# Nanobody design review: a Rap1a immunity protein domain

The target is a Rap1a immunity protein domain-containing protein from Acetobacteraceae.

Target sequence, possibly a single domain: MRPRTWGAIVAGLWGASTGAGWTAVTEDQFHLRNLGDLVALCSATQSDPLYTAASNFCHGFAVGVVQTMQQEEAARKSRPLFCLPTPMPSRNEAVASFVSWAQANPGQMSQPAPDGLAAYLSQQYPCAGKR

Starting nanobody, numbered sequentially along the chain: QVQLQESGGGLVQAGGSLRLSCAASGSILSALFAGWYRQAPGKEREFVAAIFSGGSTNYADSVKGRFTISRDNAKNTVYLQMNSLKPEDTAVYYCAVLRRSSGFSLYWGQGTQVTVSS

Predicted structure:
């Protein structure tokens, strides 16, 4: 029987630091200095060491922005900025939609994170025109 | 406070063109975006096009390649050039501006009718 000679390839692959080298999440991104930081948190993959923190932060931030905007609109009796559908998409579906939108609008990544999220919500979830 | 006034709507044959204008009473330089929405009778209002503060644009799939949004910051005016118009483009067109002030405020114009006949 012949032994295997697979080991000769090992050195080349790790030196390339394949595209898996993008650690989408860093500790600084939790400061949410701009929309790009939020997109990075929302885009974290399960292989990221910070995945659980990033995913929960992304969802919690979005909920906070939505609720604050809706409370301000109700208090002012102003026309809503956006209208969430019934039934609502899952949080994961909404996050994927947001990430996809932001990637199609890369010039927006330097905006403040709440501002970019507000712009996304107003575009993606239009209200019925009766009101 | 921003007040918006649309103009340029009207009746046009299919395949024709119209240019909508949205004049703002205040500066749109601080707007997060300015955009166009439309609503046909009995239907939900739908997104048409937006131009963001950084100059990037976004379009509904149904209008890509036919419509172009632009702005003139000196005139505080947003434009929608509509080419290759179809009967399904018939709607009231609304200008919208999203601003950050003491919160997020979305300002709307009163709308301008666009009617595309076959």
């Amino acid at each position: 029987m012949r032994p295997r000679t697979w080991g000769a390839i090992v050195a080349g692959l790790w030196g390339a630091s394949t595209g898996a080298g993008w650690t989408a999440v860093t500790e600084d991104q939790f400061h949410l200095r701009n929309l790009g930081d939020l997109v990075a948190l929302c885009s974290a993959t399960q292989s990221d060491p910070l995945y659980t923190a990033a995913s929960n932060f992304c969802h919690g931030f979005a909920v906070g922005v939505v609720q604050t905007m809706q409370q301000e609109e109700a208090a002012r009796k102003s026309r809503p900025l956006f209208c969430l559908p019934t039934p609502m998409p899952s949080r994961n579906e909404a996050v994927a939609s947001f990430v996809s939108w932001a990637q199609a609008n890369p010039g927006q990544m330097s905006q403040p994170a709440p501002d970019g999220l507000a712009a996304y919500l107003s575009q993606q979830y239009p209200c019925a025109g009766k009101r | 406070q921003v007040q918006l006034q649309e103009s340029g709507g009207g009746l046009v044959q299919a395949g024709g063109s119209l240019r909508l204008s949205c004049a703002a009473s205040g500066s749109i330089l601080s707007a997060l975006f300015a955009g166009w929405y439309r609503q046909a009778p009995g239907k939900e209002r739908e997104f048409v096009a937006a131009i963001f503060s950084g100059g990037s644009t976004n379009y509904a799939d149904s209008v890509k390649g036919r419509f172009t949004i632009s702005r003139d910051n000196a005139k505080n005016t947003v434009y929608l050039q509509m080419n290759s118009l179809k009967p399904e483009d018939t709607a009231v067109y609304y200008c919208a501006v999203l601003r950050r002030s003491s919160g997020f405020s979305l300002y709307w114009g009163q709308g301008t009718q666009v009617t595309v006949s076959s």

All structures and outcomes here are predictions, with no experimental measurement behind them.

## Step 1: Ser30 to Asn, Ser56 to Gly, Phe104 to Leu

These mutations, in CDR1, CDR2 and CDR3 respectively, are disfavored by the calculation against the starting nanobody, which remains the template, the best design so far. Neither sequence is placed reliably on the target, so contacts cannot explain the difference.

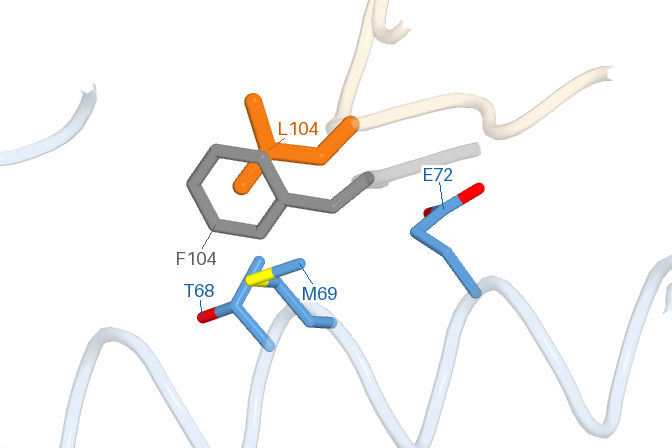
Phe104 to Leu near target Thr68, Met69 and Glu72, with the old binder overlaid on the new pose, the old side chain gray, the new orange and target residues blue. Dashes in these pictures mark polar contacts in a single prediction; the discussion ignores those that don't recur across predictions.

## Step 2: Phe33 to His, Leu98 to Trp, Ser102 to Asn, Phe104 to Tyr

A more polar ring in CDR1 with larger side chains in CDR3 is disfavored. The binding mode stays uncertain, and no individual mutation can be blamed.

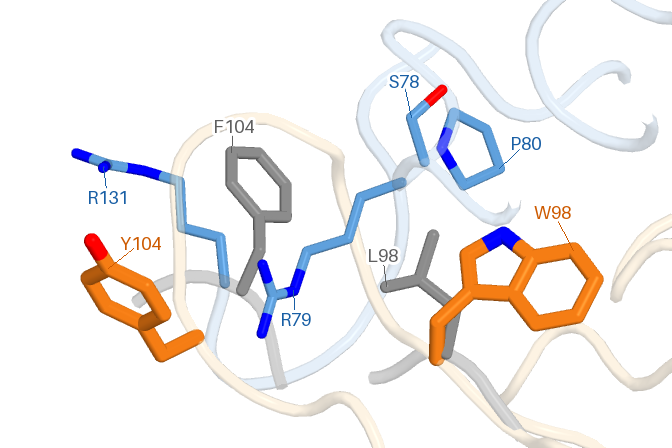
Phe104 to Tyr and Leu98 to Trp, overlaid in the new pose near target Ser78, Arg79 and Pro80.

## Step 3: Arg100 to Met

The calculation disfavors this lone CDR3 mutation. Methionine keeps a long side chain but drops the positive charge, suggesting that the charge matters, though no dependable structure shows a partner.

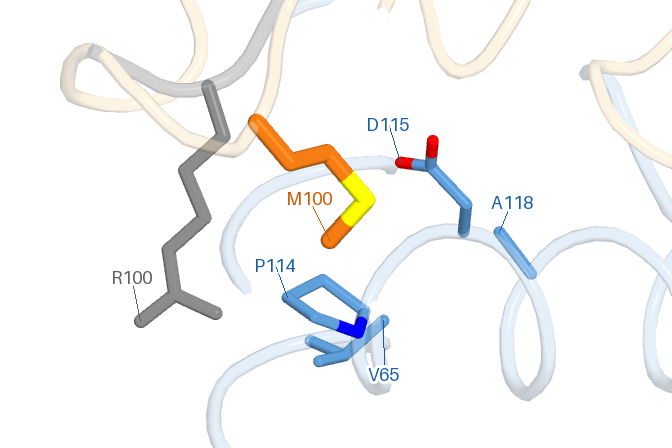
Arg100 to Met, overlaid in the new pose near target Pro114, Asp115 and Ala118.

## Step 4: Ser53 to Trp, Gly54 to Arg, Phe104 to Leu

Adding bulk and charge to CDR2 while removing a CDR3 ring is disfavored. The modelled complex is too uncertain to say why.

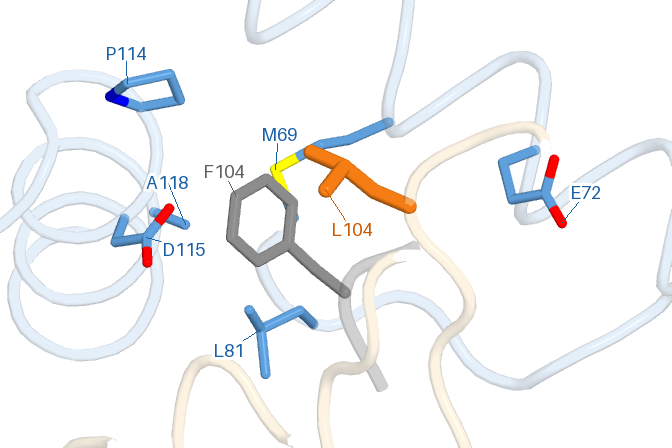
Phe104 to Leu near target Met69, Leu81 and Asp115.

## Step 5: Phe52 to Met, Leu98 to Met, Arg100 to Asp, Leu106 to Asp

This set puts flexible methionines in CDR2 and CDR3 and acids in CDR3, and the calculation disfavors it. Losing Arg100 may contribute, as in step 3, but there are no trustworthy contacts to check.

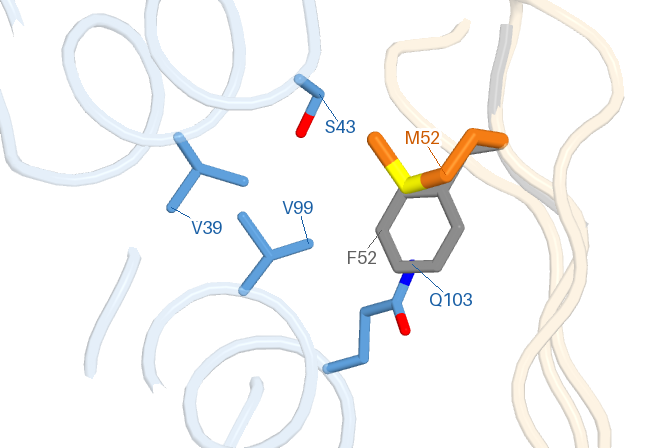
Phe52 to Met, overlaid in the new pose near target Val39, Ser43, Val99 and Gln103.

## Step 6: Phe52 to Lys, Thr57 to His, Leu98 to Val

A more basic CDR2 with a shorter hydrophobic residue in CDR3 is disfavored. The nanobody's position remains unresolved, leaving the cause open.

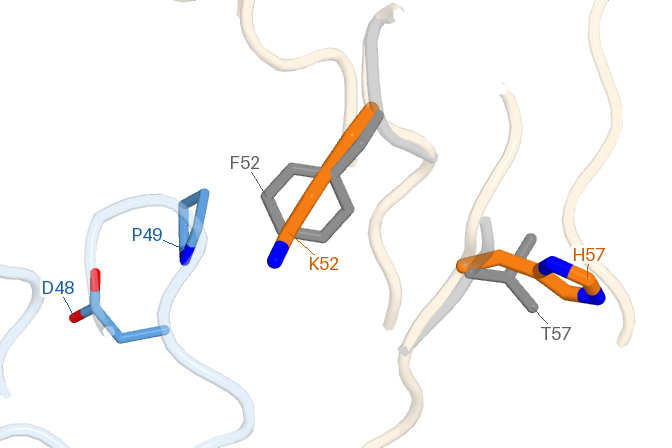
Phe52 to Lys and Thr57 to His, overlaid in the new pose near target Asp48 and Pro49.

## Step 7: Phe33 to Leu, Phe104 to Leu, Leu106 to Gln

Removing rings from CDR1 and CDR3 while adding a CDR3 amide is disfavored by the calculation. Again, no credible interface offers a reason.

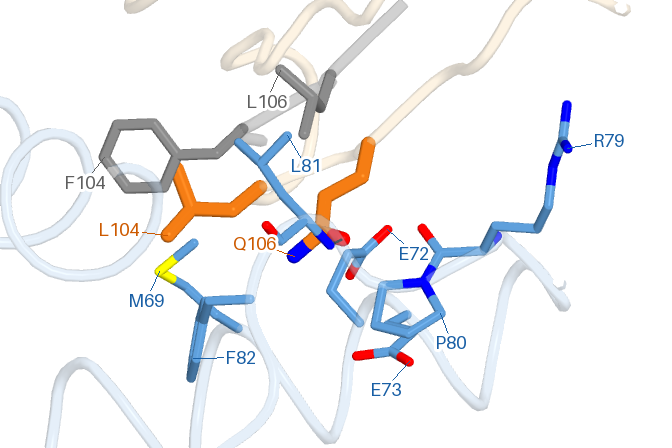
Phe104 to Leu and Leu106 to Gln near target Met69, Glu72 and Leu81.

## Step 8: Phe52 to Glu, Ser101 to Leu, Phe104 to Tyr

This combination is strongly favored and becomes the template, now with a well-defined interface. In CDR3, Tyr104 lies against target Met69, Asp115 and Ala118 and hydrogen bonds to the backbone and side chain of Asp115. Tyrosine plausibly suits this partly nonpolar, partly acidic patch because it adds a hydroxyl to the ring.

In CDR2, Glu52 meets target Gly107 and Gln108 and bonds to the latter's backbone, while Leu101 in CDR3 makes no lasting contact. The credit cannot be divided, and step 2 shows that Tyr104 does not guarantee a gain.

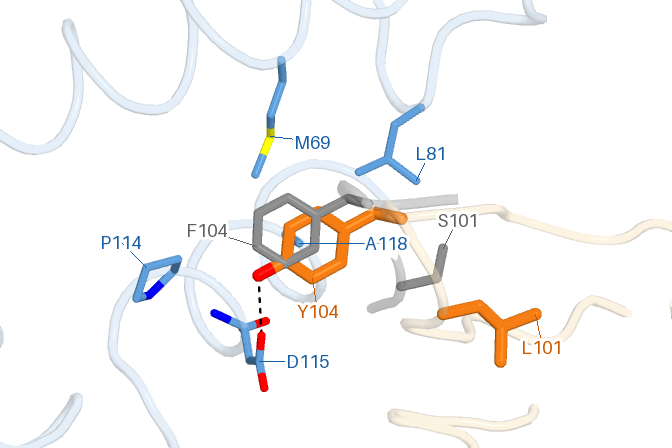
Phe104 to Tyr and Ser101 to Leu with target Met69, Asp115 and Ala118.

## Step 9: Ser56 to Asp

The calculation favors this CDR2 mutation, and it is carried forward. Ser56 only grazes target Pro106 and Gly107, whereas Asp56 rests against target Asn105 and hydrogen bonds to the Gly107 backbone. The carboxylate, a good acceptor, probably anchors the loop better.

Nearby bonds rearrange. Binder Glu52 switches from the target's Gln108 backbone to Gln123, binder Ser53 bonds to Gln108, and binder Asn58 loses its Gln123 bond and its packing against Asn105.

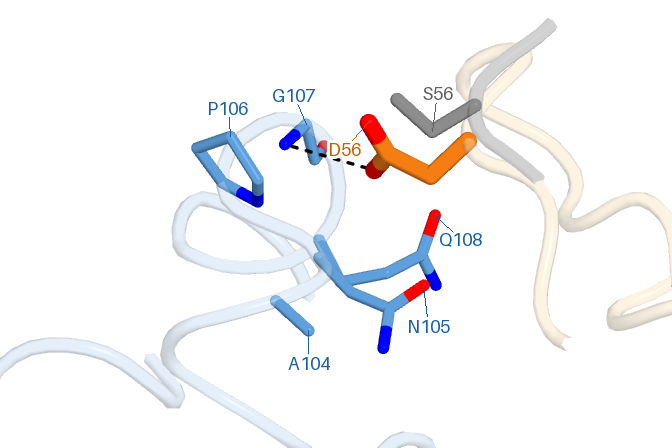
Ser56 to Asp with target Asn105, Pro106 and Gly107.

## Step 10: Leu98 to Tyr, Ser102 to Ile, Gly103 to Ser, Leu106 to Arg

Enlarging these CDR3 residues is strongly disfavored, and the nanobody no longer docks reliably. In the template, Leu98 sits against target Ala118 and Ala119, while the other mutated residues merely brush the target. Tyrosine may be too large for that alanine surface, or losing Gly103 may strain the loop.

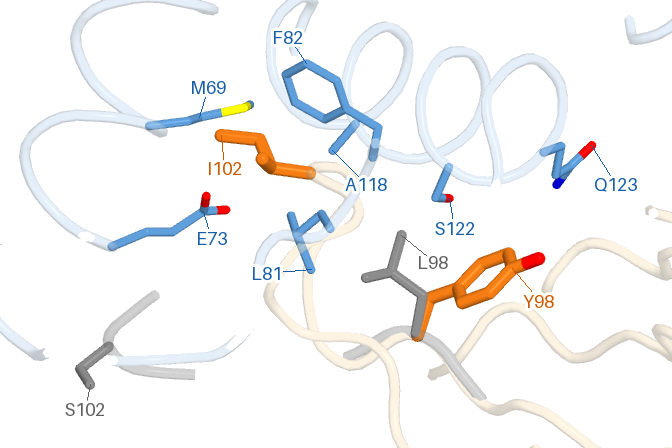
Leu98 to Tyr and Ser102 to Ile, overlaid on the template's pose near target Leu81, Ala118 and Ser122.

## Step 11: Leu32 to Asn, Asp56 to Thr, Asn58 to Tyr

The calculation strongly disfavors this CDR1 and CDR2 set and finds no convincing placement for it. Each replaced residue has a role in the template: Leu32 leans on target Asp115, Asp56 bonds to target Gly107, and Asn58 bonds to target Asn105. Disturbing any of them could be responsible.

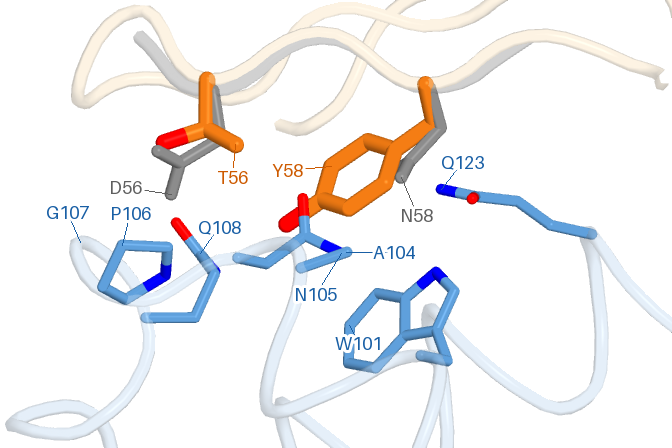
Asn58 to Tyr and Asp56 to Thr, overlaid on the template's pose near target Asn105, Gly107 and Gln123.

## Step 12: Leu29 to Ala, Glu52 to Phe, Ser53 to Arg, Ser102 to Gly

Together these mutations are favored, and all enter the template. The restored Phe52 gives up glutamate's bond to target Gln123 but packs against target Trp101 as well as Gln108, a reasonable setting for an aromatic ring. Its CDR2 neighbor Arg53 reaches target Gln111 with a hydrogen bond, replacing serine's bond to Gln108, and binder Asn58 recovers the contacts lost in step 9.

Position 29 in CDR1 has no persistent contact either way, and Gly102 in CDR3 only skims target Glu72. CDR2 is therefore the likelier source of the gain, though nothing isolates it.

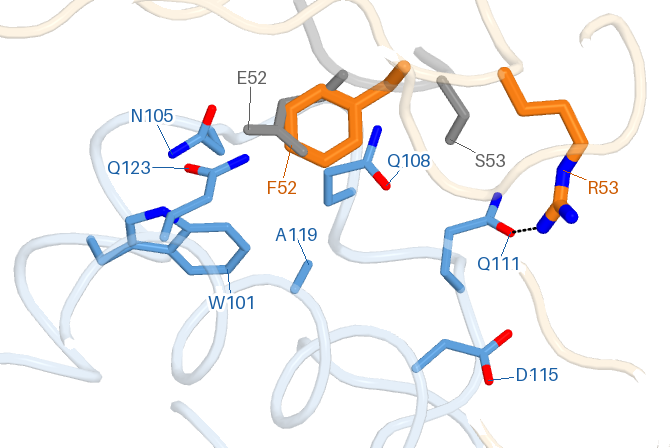
Glu52 to Phe and Ser53 to Arg with target Trp101, Gln108 and Gln111.

## Step 13: Asp56 to Gly, Leu101 to Ser, Tyr104 to Leu

Shrinking these CDR2 and CDR3 side chains is strongly disfavored. The template's Tyr104 fits against target Met69, Pro114, Asp115 and Ala118, bonding to Asp115 and the Pro114 backbone. Leu104 has no hydroxyl and meets only target Leu81. Gly56 loses the packing against target Gly107, while position 101 stays uninvolved. Losing tyrosine is probably the main cost, but Gly56 may share it.

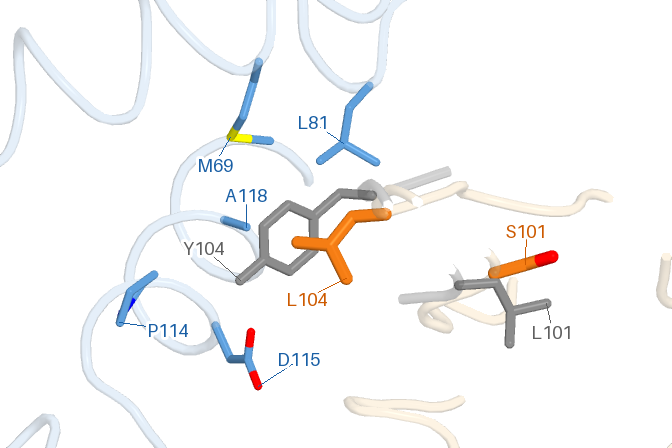
Tyr104 to Leu and Leu101 to Ser with target Leu81, Pro114 and Asp115.

## Step 14: Phe52 to Tyr, Asn58 to Asp, Arg100 to Glu

The calculation disfavors this set by a wide margin. In CDR2, Tyr52 gains a hydrogen bond to target Gln123 as position 58 loses its own. In CDR3, Arg100's salt bridge to target Asp115 disappears, and Glu100 hardly reaches that residue. Facing an acid with an acid is the likeliest penalty, consistent with step 3.

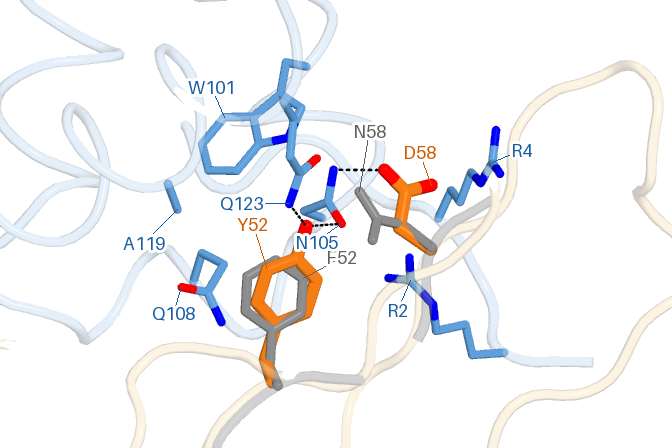
Phe52 to Tyr and Asn58 to Asp with target Trp101, Asn105 and Gln123.

## Step 15: Leu32 to Asn

On its own, this CDR1 mutation is strongly disfavored. Asn32 keeps leucine's contact with target Asp115 and even adds a hydrogen bond, but the nanobody shifts and its Phe33 comes away from target Ala119 and Gln123. The new bond apparently cannot repay the lost packing or the cost of stripping water from an amide.

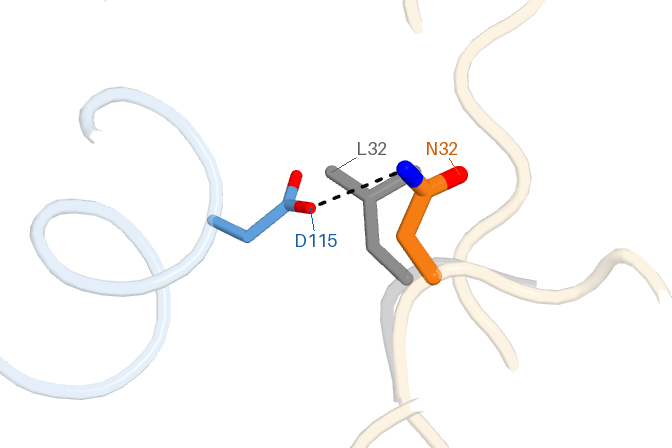
Leu32 to Asn, overlaid in the new pose beside target Asp115.

## Step 16: Arg53 to Tyr, Asp56 to Gly, Leu101 to Ser, Tyr104 to Leu

The step 13 mutations plus a CDR2 tyrosine are strongly disfavored by the calculation. Tyr53 touches target Gln111 without arginine's hydrogen bond, and Leu104 again finds only target Leu81. The added ring does not appear to compensate.

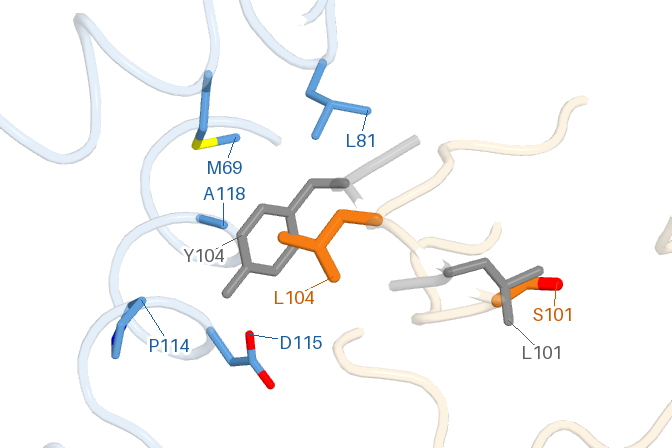
Tyr104 to Leu and Leu101 to Ser with target Met69, Leu81 and Asp115.

## Step 17: Phe52 to Tyr, Arg53 to Trp, Asn58 to Gly, Tyr104 to Ala

This CDR2 and CDR3 combination is heavily disfavored. In a shifted pose, Tyr52 bonds to target Trp101 and Trp53 lies against target Gln111. However, Gly58 loses the bonds to target Asn105 and Gln123, and Ala104 scarcely reaches target Leu81. The truncations seem to outweigh the new aromatic contacts.

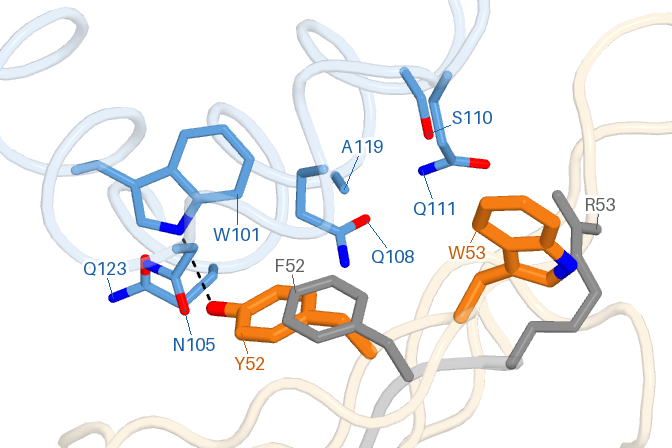
Phe52 to Tyr and Arg53 to Trp with target Trp101, Gln108 and Gln111.

## Step 18: Arg53 to Asn, Arg100 to Tyr, Tyr104 to Gly

The calculation strongly disfavors these mutations and yields no reliable complex. They remove both CDR3 side chains that bond to target Asp115, along with the CDR2 partner of target Gln111, which plausibly leaves too little to hold the orientation.

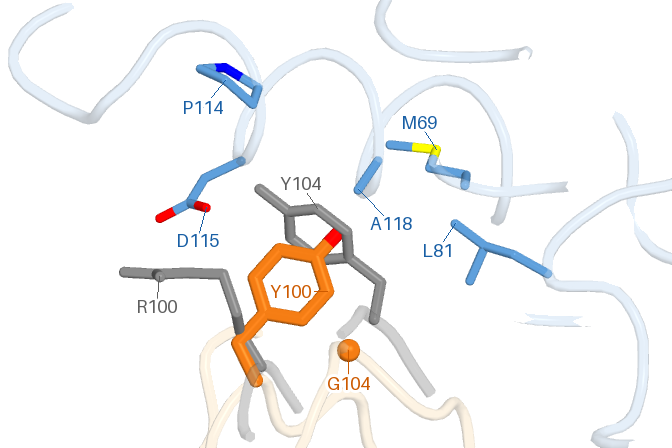
Tyr104 to Gly and Arg100 to Tyr, overlaid on the template's pose near target Met69, Pro114 and Asp115.

## The final design and what the target wants

The best design is the step 12 template, strongly favored over the start and with a confidently predicted interface. Its net mutations are Leu29 to Ala, Ser53 to Arg, Ser56 to Asp, Ser101 to Leu, Ser102 to Gly and Phe104 to Tyr.

Final sequence: QVQLQESGGGLVQAGGSLRLSCAASGSIASALFAGWYRQAPGKEREFVAAIFRGGDTNYADSVKGRFTISRDNAKNTVYLQMNSLKPEDTAVYYCAVLRRLGGYSLYWGQGTQVTVSS

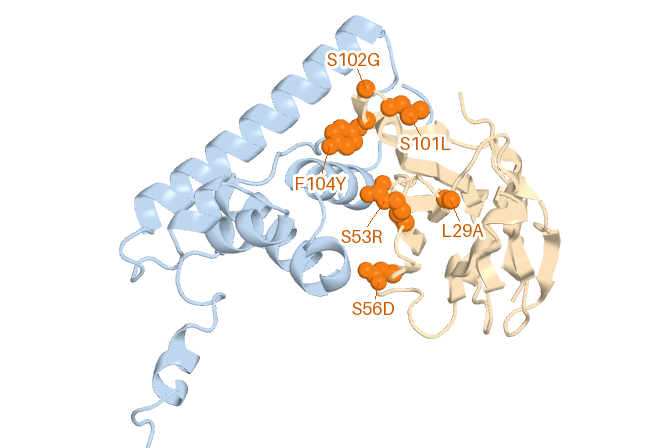
The final complex, with the target pale blue, the binder pale orange and side chains that differ from the start as orange spheres.

The predictions favor surrounding target Asp115 with a hydrogen-bonding tyrosine at binder position 104, a positive arginine at 100 and a nonpolar leucine at 32. Binder Leu98 and Phe33 cover the helical surface at target Ala118, Ala119 and Gln123, with framework Tyr37 and Phe47 also meeting Gln123. In CDR2, the favored arrangement sets aromatic Phe52 against target Trp101, Arg53 toward target Gln111, Asp56 beside target Gly107, and the Asn58 amide between target Asn105 and Gln123.

Single mutations support Leu32, Asp56 and Arg100, while the other preferences are inferred from combined mutations and modelled contacts. The predictions argue against shrinking Tyr104, removing or reversing the charge at 100, enlarging several CDR3 residues at once, or trading Leu32 for an amide, even when that adds a hydrogen bond.